# Reading a nanobody interface on a PadR-family domain

The target is the C-terminal domain of a PadR-type transcription regulator from Bacillaceae, part of a family of bacterial proteins that control gene expression. The binder is a nanobody, a single antibody domain that reaches its target mostly through three loops: CDR1, CDR2 and CDR3. Structures and outcomes alike are computed here; nobody has measured binding.

Target sequence: MHSSLTFFIFLQNYKQELEGRYNTYVSIEQAISNYKDNSEESLYRLFTLDYGKRTTKAAIEWCDFTLDKLSTKVD

Starting binder sequence: EVQLQASGGGLVQPGGSLRLSCAASGILVSSAILSWYRQAPGKQREVVATILKKGNTAYQDSVEGRFTISRDMAKNTVYLQMNSLKPEDTAVYFCNALRRIGTAEWYWGQGTQVTVSS

The predicted pose of the binder on its target:
Amino acid sequence: MHSSLTFFIFLQNYKQELEGRYNTYVSIEQAISNYKDNSEESLYRLFTLDYGKRTTKAAIEWCDFTLDKLSTKVD
Amino acid sequence: EVQLQASGGGLVQPGGSLRLSCAASGILVSSAILSWYRQAPGKQREVVATILKKGNTAYQDSVEGRFTISRDMAKNTVYLQMNSLKPEDTAVYFCNALRRIGTAEWYWGQGTQVTVSS
């Protein structure tokens, strides 16, 4: 039986996927900011990226919390 | 300051073996969850093996039976014994530590290159 450990490995890998997503959002945000395009359209793109960053960060934090809890339960 | 130093990578033929080492300082390997990750070119980083604080181990399906994670408390070092190596195991290998002091803290080592090629 490895269900808790299997889920642990799954979450470790899921966190890697989320960190990749987060880094992508940061890179796009940086590129948009570097152009200094002050258009209203550019501003709304930054709002959308900010939403993606925040929700992805929250999911990463959930992975950290859950991995920490699993580590105390399976140990 | 926590530092993790991975070493032991190299070039091996398919079917060969390598042993990676991750020397830890500023953190006791007994007080953390230690993992080996790998990242092949153009691919997402993935976990291959984890050892829990009490010594229980877990492995990615593709390496189970071939790789063994272990640790030496006296040397404060974590190992990855890699047997029956395949070309798809070619990657940079990283060690990682998760320690809880109030909140979870994650520490990464520098990578060591493993190349499996004929």

Residues are numbered sequentially along each chain shown. The site lies mainly on helices. One stretch offers greasy L5, F8 and I9, then polar or charged Q12, N13, K15, Q16, E17 and E19. The other offers D64, F65, L67, D68, S71 and V74, with D75 just beyond. In the starting model, binder CDR1 and CDR2 cover the greasy patch and the chain end near D75, CDR3 faces D64 and D68, and the framework leans on Q12, N13, Q16 and E17.

Each round edits the parent sequence, meaning the best design so far. At first, that is the starting binder.

## 1. T50Y in CDR2

Does T50Y make the binder bind the target better? No, it is predicted to bind far worse, so the parent sequence stays. In the parent, T50 sits against target F8 and hydrogen-bonds to target Q12. With Y50, the model no longer settles on a trustworthy placement, so there are no new contacts to read. Tyrosine is much larger than threonine, and a likely reason is that this spot lacks room for it.

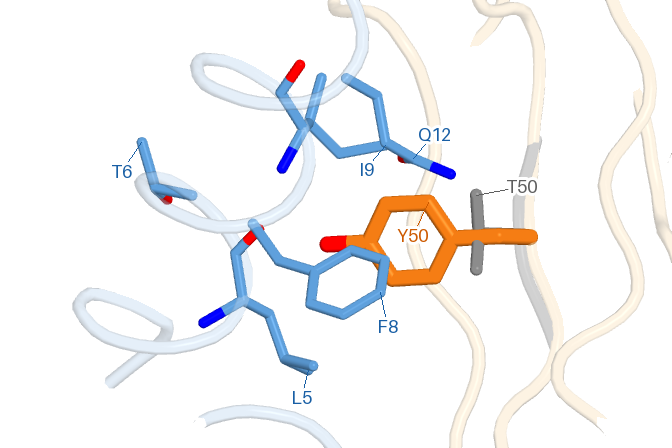
Close-up of T50Y laid onto the earlier design's pose, with the old side chain gray, the new one orange and target residues L5, T6, F8, I9 and Q12 blue. These views use one predicted model apiece and draw its polar contacts as dashes; the text follows the consensus of the predictions, so the two can differ.

## 2. I101G in CDR3

Does I101G leave binding unchanged? No, predicted binding goes up by a large margin, and the edited binder becomes the parent sequence. I101 has no steady partner on the target. G101 makes a hydrogen bond from its backbone to target D68. Nearby, binder L98 now rests on target L67 and T50 reaches I9, though V47 lets go of I9. Perhaps removing a bulky, greasy side chain that had no partner lets the loop sit closer.

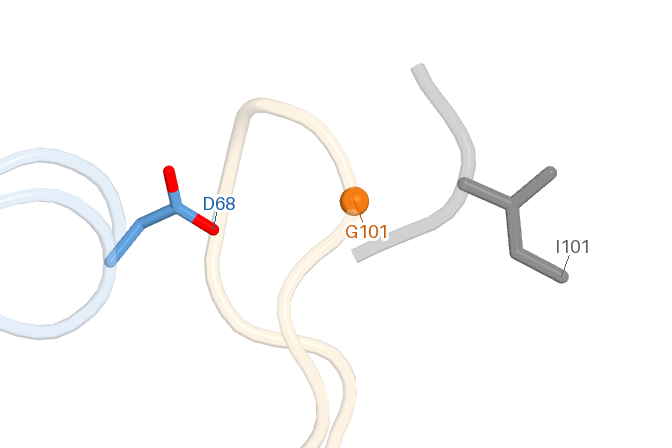
Close-up of I101G, showing target residue D68.

## 3. A104W in CDR3

Any binding penalty from A104W? Yes, a large one is predicted, and the parent sequence is kept. Small A104 lies against target D64, and the two backbones share a hydrogen bond. Once W104 replaces it, the model finds no reliable pose. Tryptophan is the largest side chain, so crowding at this close contact is the probable trouble.

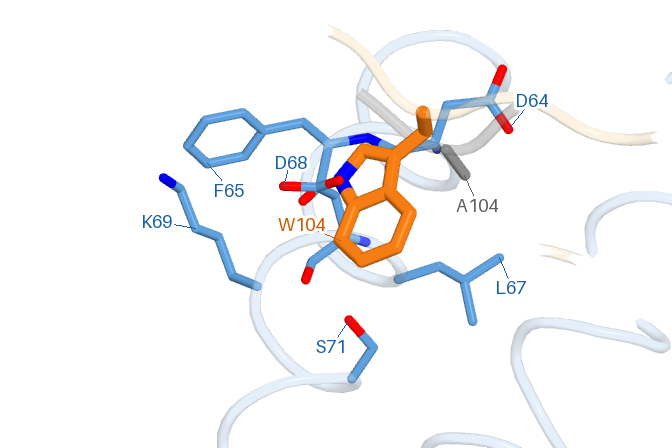
Close-up of A104W laid onto the earlier design's pose, with target residues D64, F65, L67, D68, K69 and S71.

## 4. I33L in CDR1

Does I33L make the binder bind the target better? No, the prediction is far worse binding, and the parent sequence carries on. I33 touches target F8 and S71; L33 keeps F8 but loses S71. Further off, G101 drops its backbone hydrogen bond to D68 and L98 leaves L67, while V47 regains I9. Both side chains are greasy and similar in size, so a difference in shape may matter, but the contacts don't fully explain so large a drop.

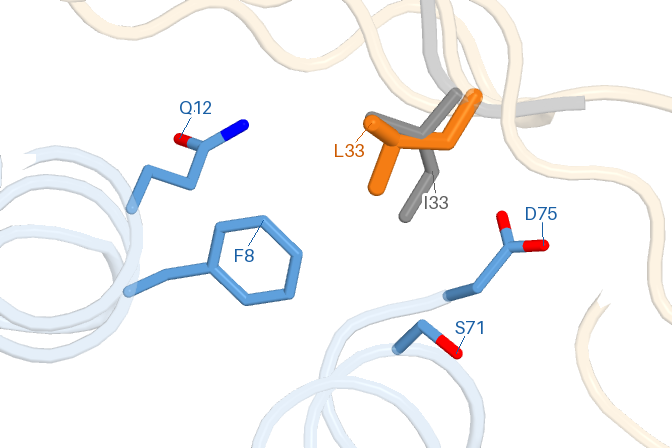
Close-up of I33L, with target residues F8, Q12, S71 and D75.

## 5. T50V in CDR2

Does T50V leave binding unchanged? Yes, it is predicted to stay about the same, so the edit is not carried forward. In the current parent, T50 touches target I9 and hydrogen-bonds to Q12. V50 keeps the greasy contact but cannot make that bond with its side chain. V47 meanwhile gains contact with I9 and N13. Valine is close to threonine in size, which may be why the spot accepts it.

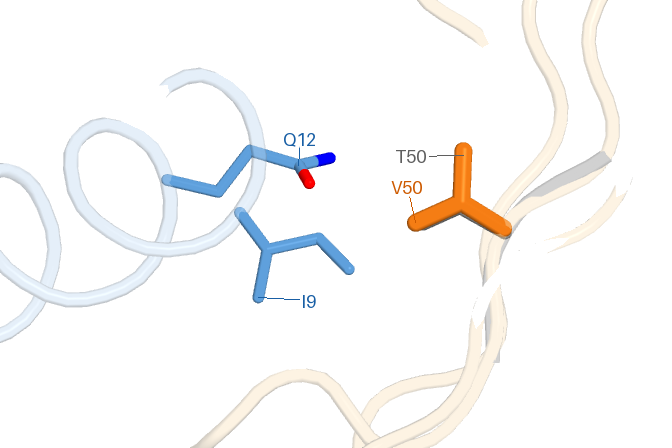
Close-up of T50V, with target residues I9 and Q12.

## 6. T103G in CDR3

Any binding penalty from T103G? Yes, the model expects a large one, and the parent sequence stands. T103 makes only slight contact with target D64, F65 and D68, and G103 grazes D68 alone. The bigger changes are elsewhere: the backbone hydrogen bonds from G101 to D68 and from K54 to D75 both vanish, and L98 swaps L67 for F8. Glycine has no side chain to fill the space, which may leave this part of the loop less well supported.

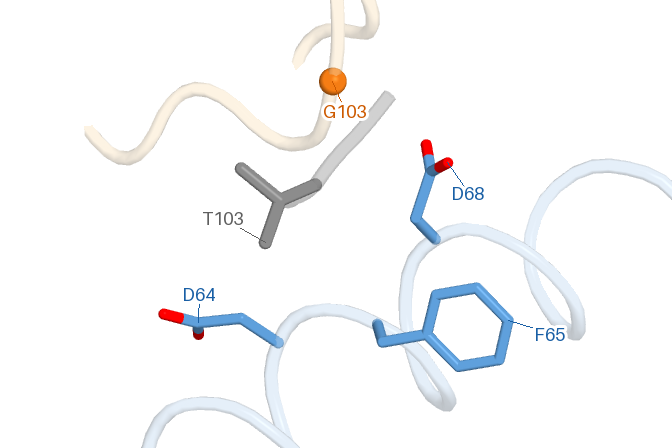
Close-up of T103G, with target residues D64, F65 and D68.

## 7. L52Q in CDR2

Does L52Q make the binder bind the target better? No, much worse binding is predicted, and the parent sequence is unchanged. L52 lies across target L5, V74 and D75; Q52 holds only L5. The backbone hydrogen bonds from K53 and K54 to D75 go too, as does T50's bond to Q12. A polar side chain is a poor match for greasy L5 and V74, the likeliest reason for the loss.

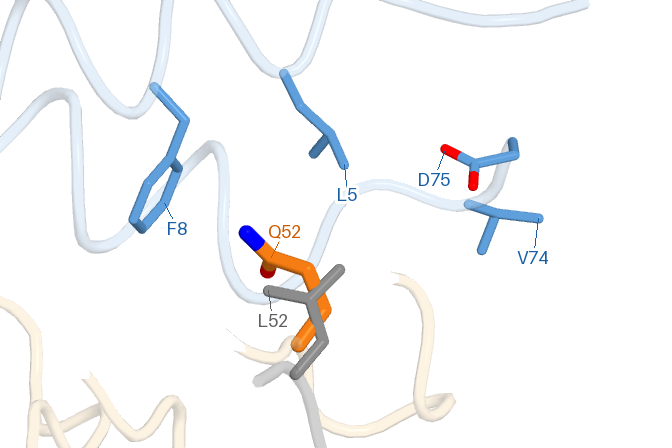
Close-up of L52Q, with target residues L5, F8, V74 and D75.

## 8. I33E in CDR1

Does I33E leave binding unchanged? No, predicted binding goes down sharply, and the parent sequence remains. I33 nestles against target F8 and S71. With E33, no dependable pose emerges. Glutamate brings a negative charge to a place where the parent sets a greasy side chain against an aromatic ring, and that mismatch probably costs it.

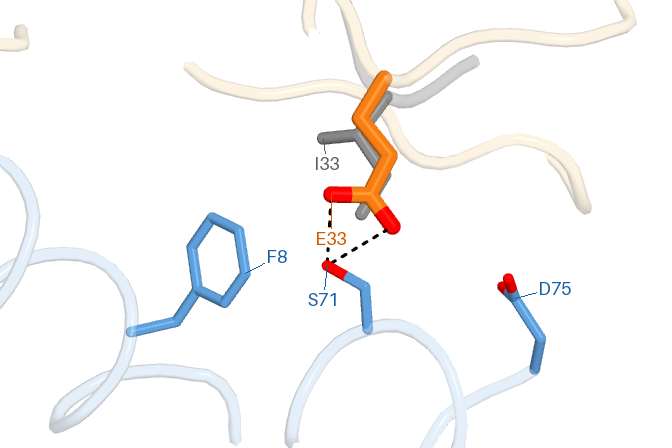
Close-up of I33E, with target residues F8, S71 and D75.

## 9. G101R in CDR3

Any binding penalty from G101R? Yes, a plain one is predicted, so the parent sequence keeps its glycine. The backbone hydrogen bonds from G101 and neighboring G102 to target D68 both disappear. Arginine's positive charge might seem suited to D68, yet R101 finds no steady partner. As with I101, a large side chain here seems to take up space without earning a contact.

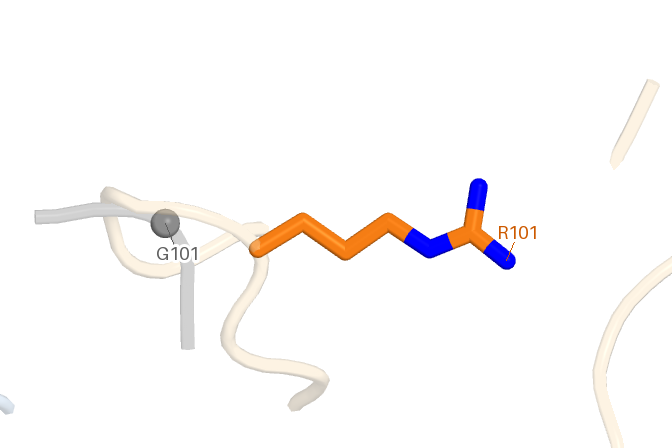
Close-up of G101R, with the old binder laid onto the new pose and no target residue near enough to be drawn.

## 10. N56R in CDR2

Does N56R make the binder bind the target better? Yes, predicted binding goes up, and R56 joins the parent sequence. N56 has no steady contact. R56 rests on target L5, and its side chain hydrogen-bonds to the backbone of V74. Some neighboring contacts are given up, including T50 with I9 and L52 with L5. Arginine is long and polar at its tip, so it can plausibly touch a greasy residue and still make a hydrogen bond.

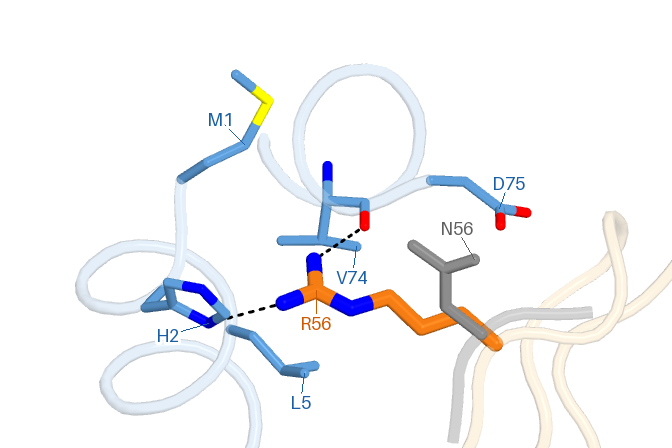
Close-up of N56R, with target residues M1, H2, L5, V74 and D75.

## 11. L98F and W106D in CDR3

Do L98F and W106D, made together, leave binding unchanged? No, predicted binding goes up, and both edits enter the parent sequence. L98 sits on target L67, whereas F98 lies against D64. W106 touches K15 and L67 and hydrogen-bonds to D64; D106 instead forms a salt bridge with K15, though its negative charge is also near E19. R100 loses its salt bridge with D68, while L52 gains F8 and S71. Opposite charges at D106 and K15 offer one plausible benefit, but this round cannot divide the credit.

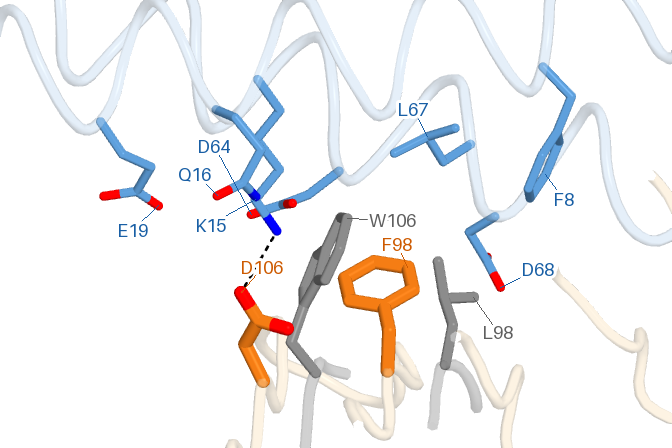
Close-up of L98F and W106D, with target residues F8, K15, Q16, E19, D64, L67 and D68.

## 12. T50D and K53R in CDR2

Any binding penalty from T50D with K53R? None is predicted, and no bonus either, so the parent sequence stays put. D50 keeps the hydrogen bond to target Q12 and adds contact with F8. R53 keeps the backbone hydrogen bond to D75. Against that, S35 loses its bond to Q12 and L52 loses V74. Aspartate is still small and polar, and arginine keeps lysine's positive charge, which may explain the even result.

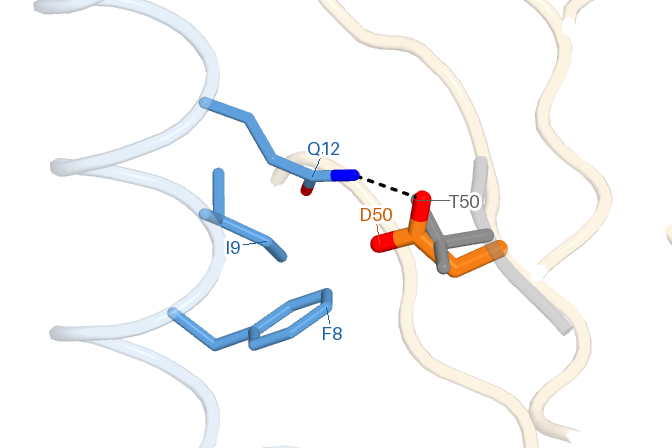
Close-up of T50D, with target residues F8, I9 and Q12.

## 13. F98Q in CDR3

Does F98Q make the binder bind the target better? No, it is predicted to bind far worse, and F98 remains in the parent sequence. F98 lies against target D64; Q98 has no steady contact. I33 also loses F8 and S71, although R100 regains a salt bridge with D68. Glutamine lacks phenylalanine's aromatic ring, and that loss may unsettle the interface beyond its own position.

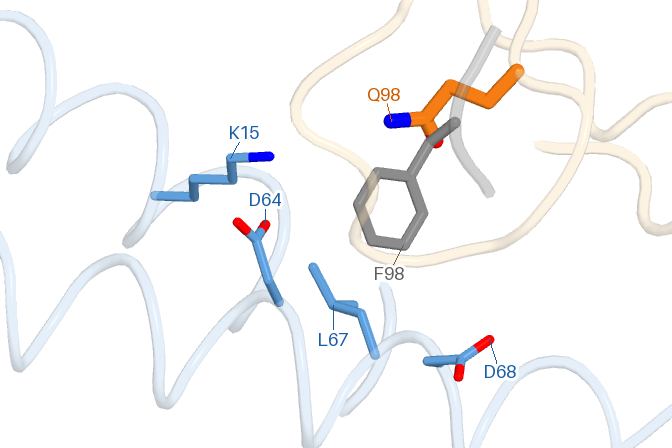
Close-up of F98Q, with target residues K15, D64, L67 and D68.

## 14. F98L in CDR3

Does F98L leave binding unchanged? No, predicted binding goes down, and the parent sequence holds. L98 turns back to target L67 and gives up D64, while R100 loses its contacts with D64 and F65. Leucine is greasy but smaller and not aromatic, so it may fill this spot less well. This also isolates one half of round 11: with D106 present, F98 is predicted to beat L98.

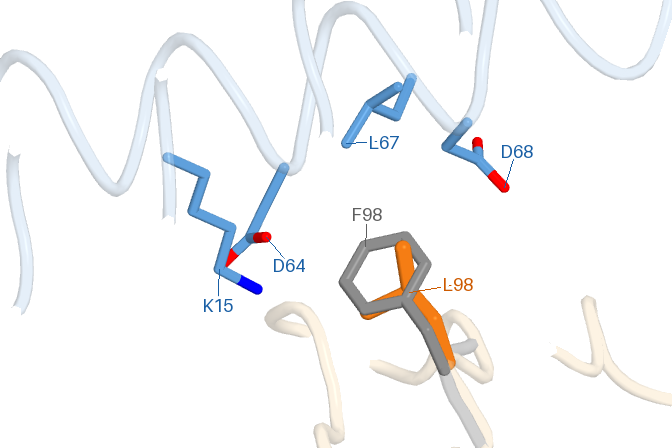
Close-up of F98L, with target residues K15, D64, L67 and D68.

## 15. A58N in CDR2

Any binding penalty from A58N? None is expected, and no bonus either, so the parent sequence keeps A58. The alanine touches target L5 and I9. N58 stays on L5 and adds a side-chain hydrogen bond to that residue's backbone, but loses I9. A polar gain traded for a greasy loss could well cancel out.

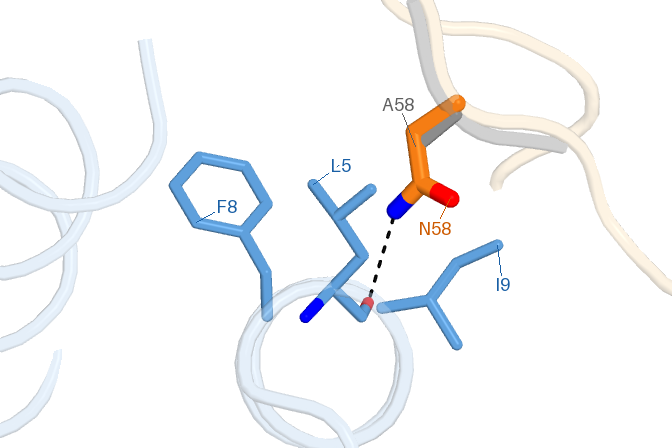
Close-up of A58N, with target residues L5, F8 and I9.

## 16. S35T in CDR1 and D106I in CDR3

Do S35T and D106I, made together, make the binder bind the target better? No, the pair is predicted to bind worse, and the parent sequence is kept. T35 preserves the hydrogen bond to target Q12. I106 has only faint contact with K15 and D64, and the salt bridge to K15 is gone. Isoleucine has no charge to offer K15, a likely contributor, though the two edits were not separated.

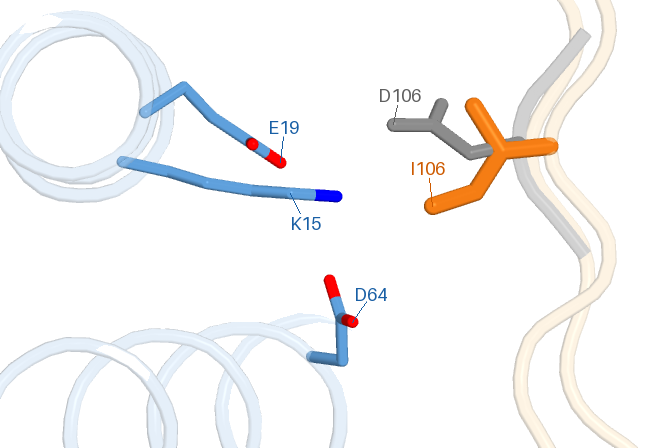
Close-up of D106I, with target residues K15, E19 and D64.

## The best design

The overall best is the parent sequence from round 11, carrying I101G, N56R, L98F and W106D. It is predicted to bind far better than the starting binder.

Final binder sequence: EVQLQASGGGLVQPGGSLRLSCAASGILVSSAILSWYRQAPGKQREVVATILKKGRTAYQDSVEGRFTISRDMAKNTVYLQMNSLKPEDTAVYFCNAFRRGGTAEDYWGQGTQVTVSS

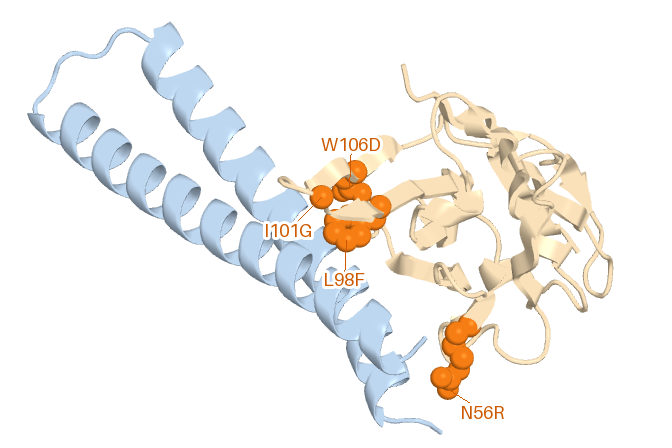
The whole final complex, with the target pale blue, the binder pale orange and the side chains that differ from the start shown as orange spheres.

## What this target wants from a binder

The predictions favor a greasy center. Position 33 does best as isoleucine against F8 and S71, with even leucine costly, and position 52 wants leucine rather than polar glutamine. Position 50 accepts small side chains, whether threonine or valine, and aspartate also passed alongside K53R; tyrosine did not. Position 58 takes alanine or asparagine equally.

At the edge of CDR2, arginine at 56 is favored for reaching L5 and the backbone of V74. In CDR3, glycine at 101 is preferred over isoleucine or arginine, and keeping A104 small and T103 in place looks wise. Position 98 favors an aromatic phenylalanine over leucine or glutamine. Aspartate at 106 suits K15, but its share of the benefit is uncertain because it was only ever changed together with another residue.

What to avoid is bulk where the chains meet closely, and charged or polar side chains against the greasy patch.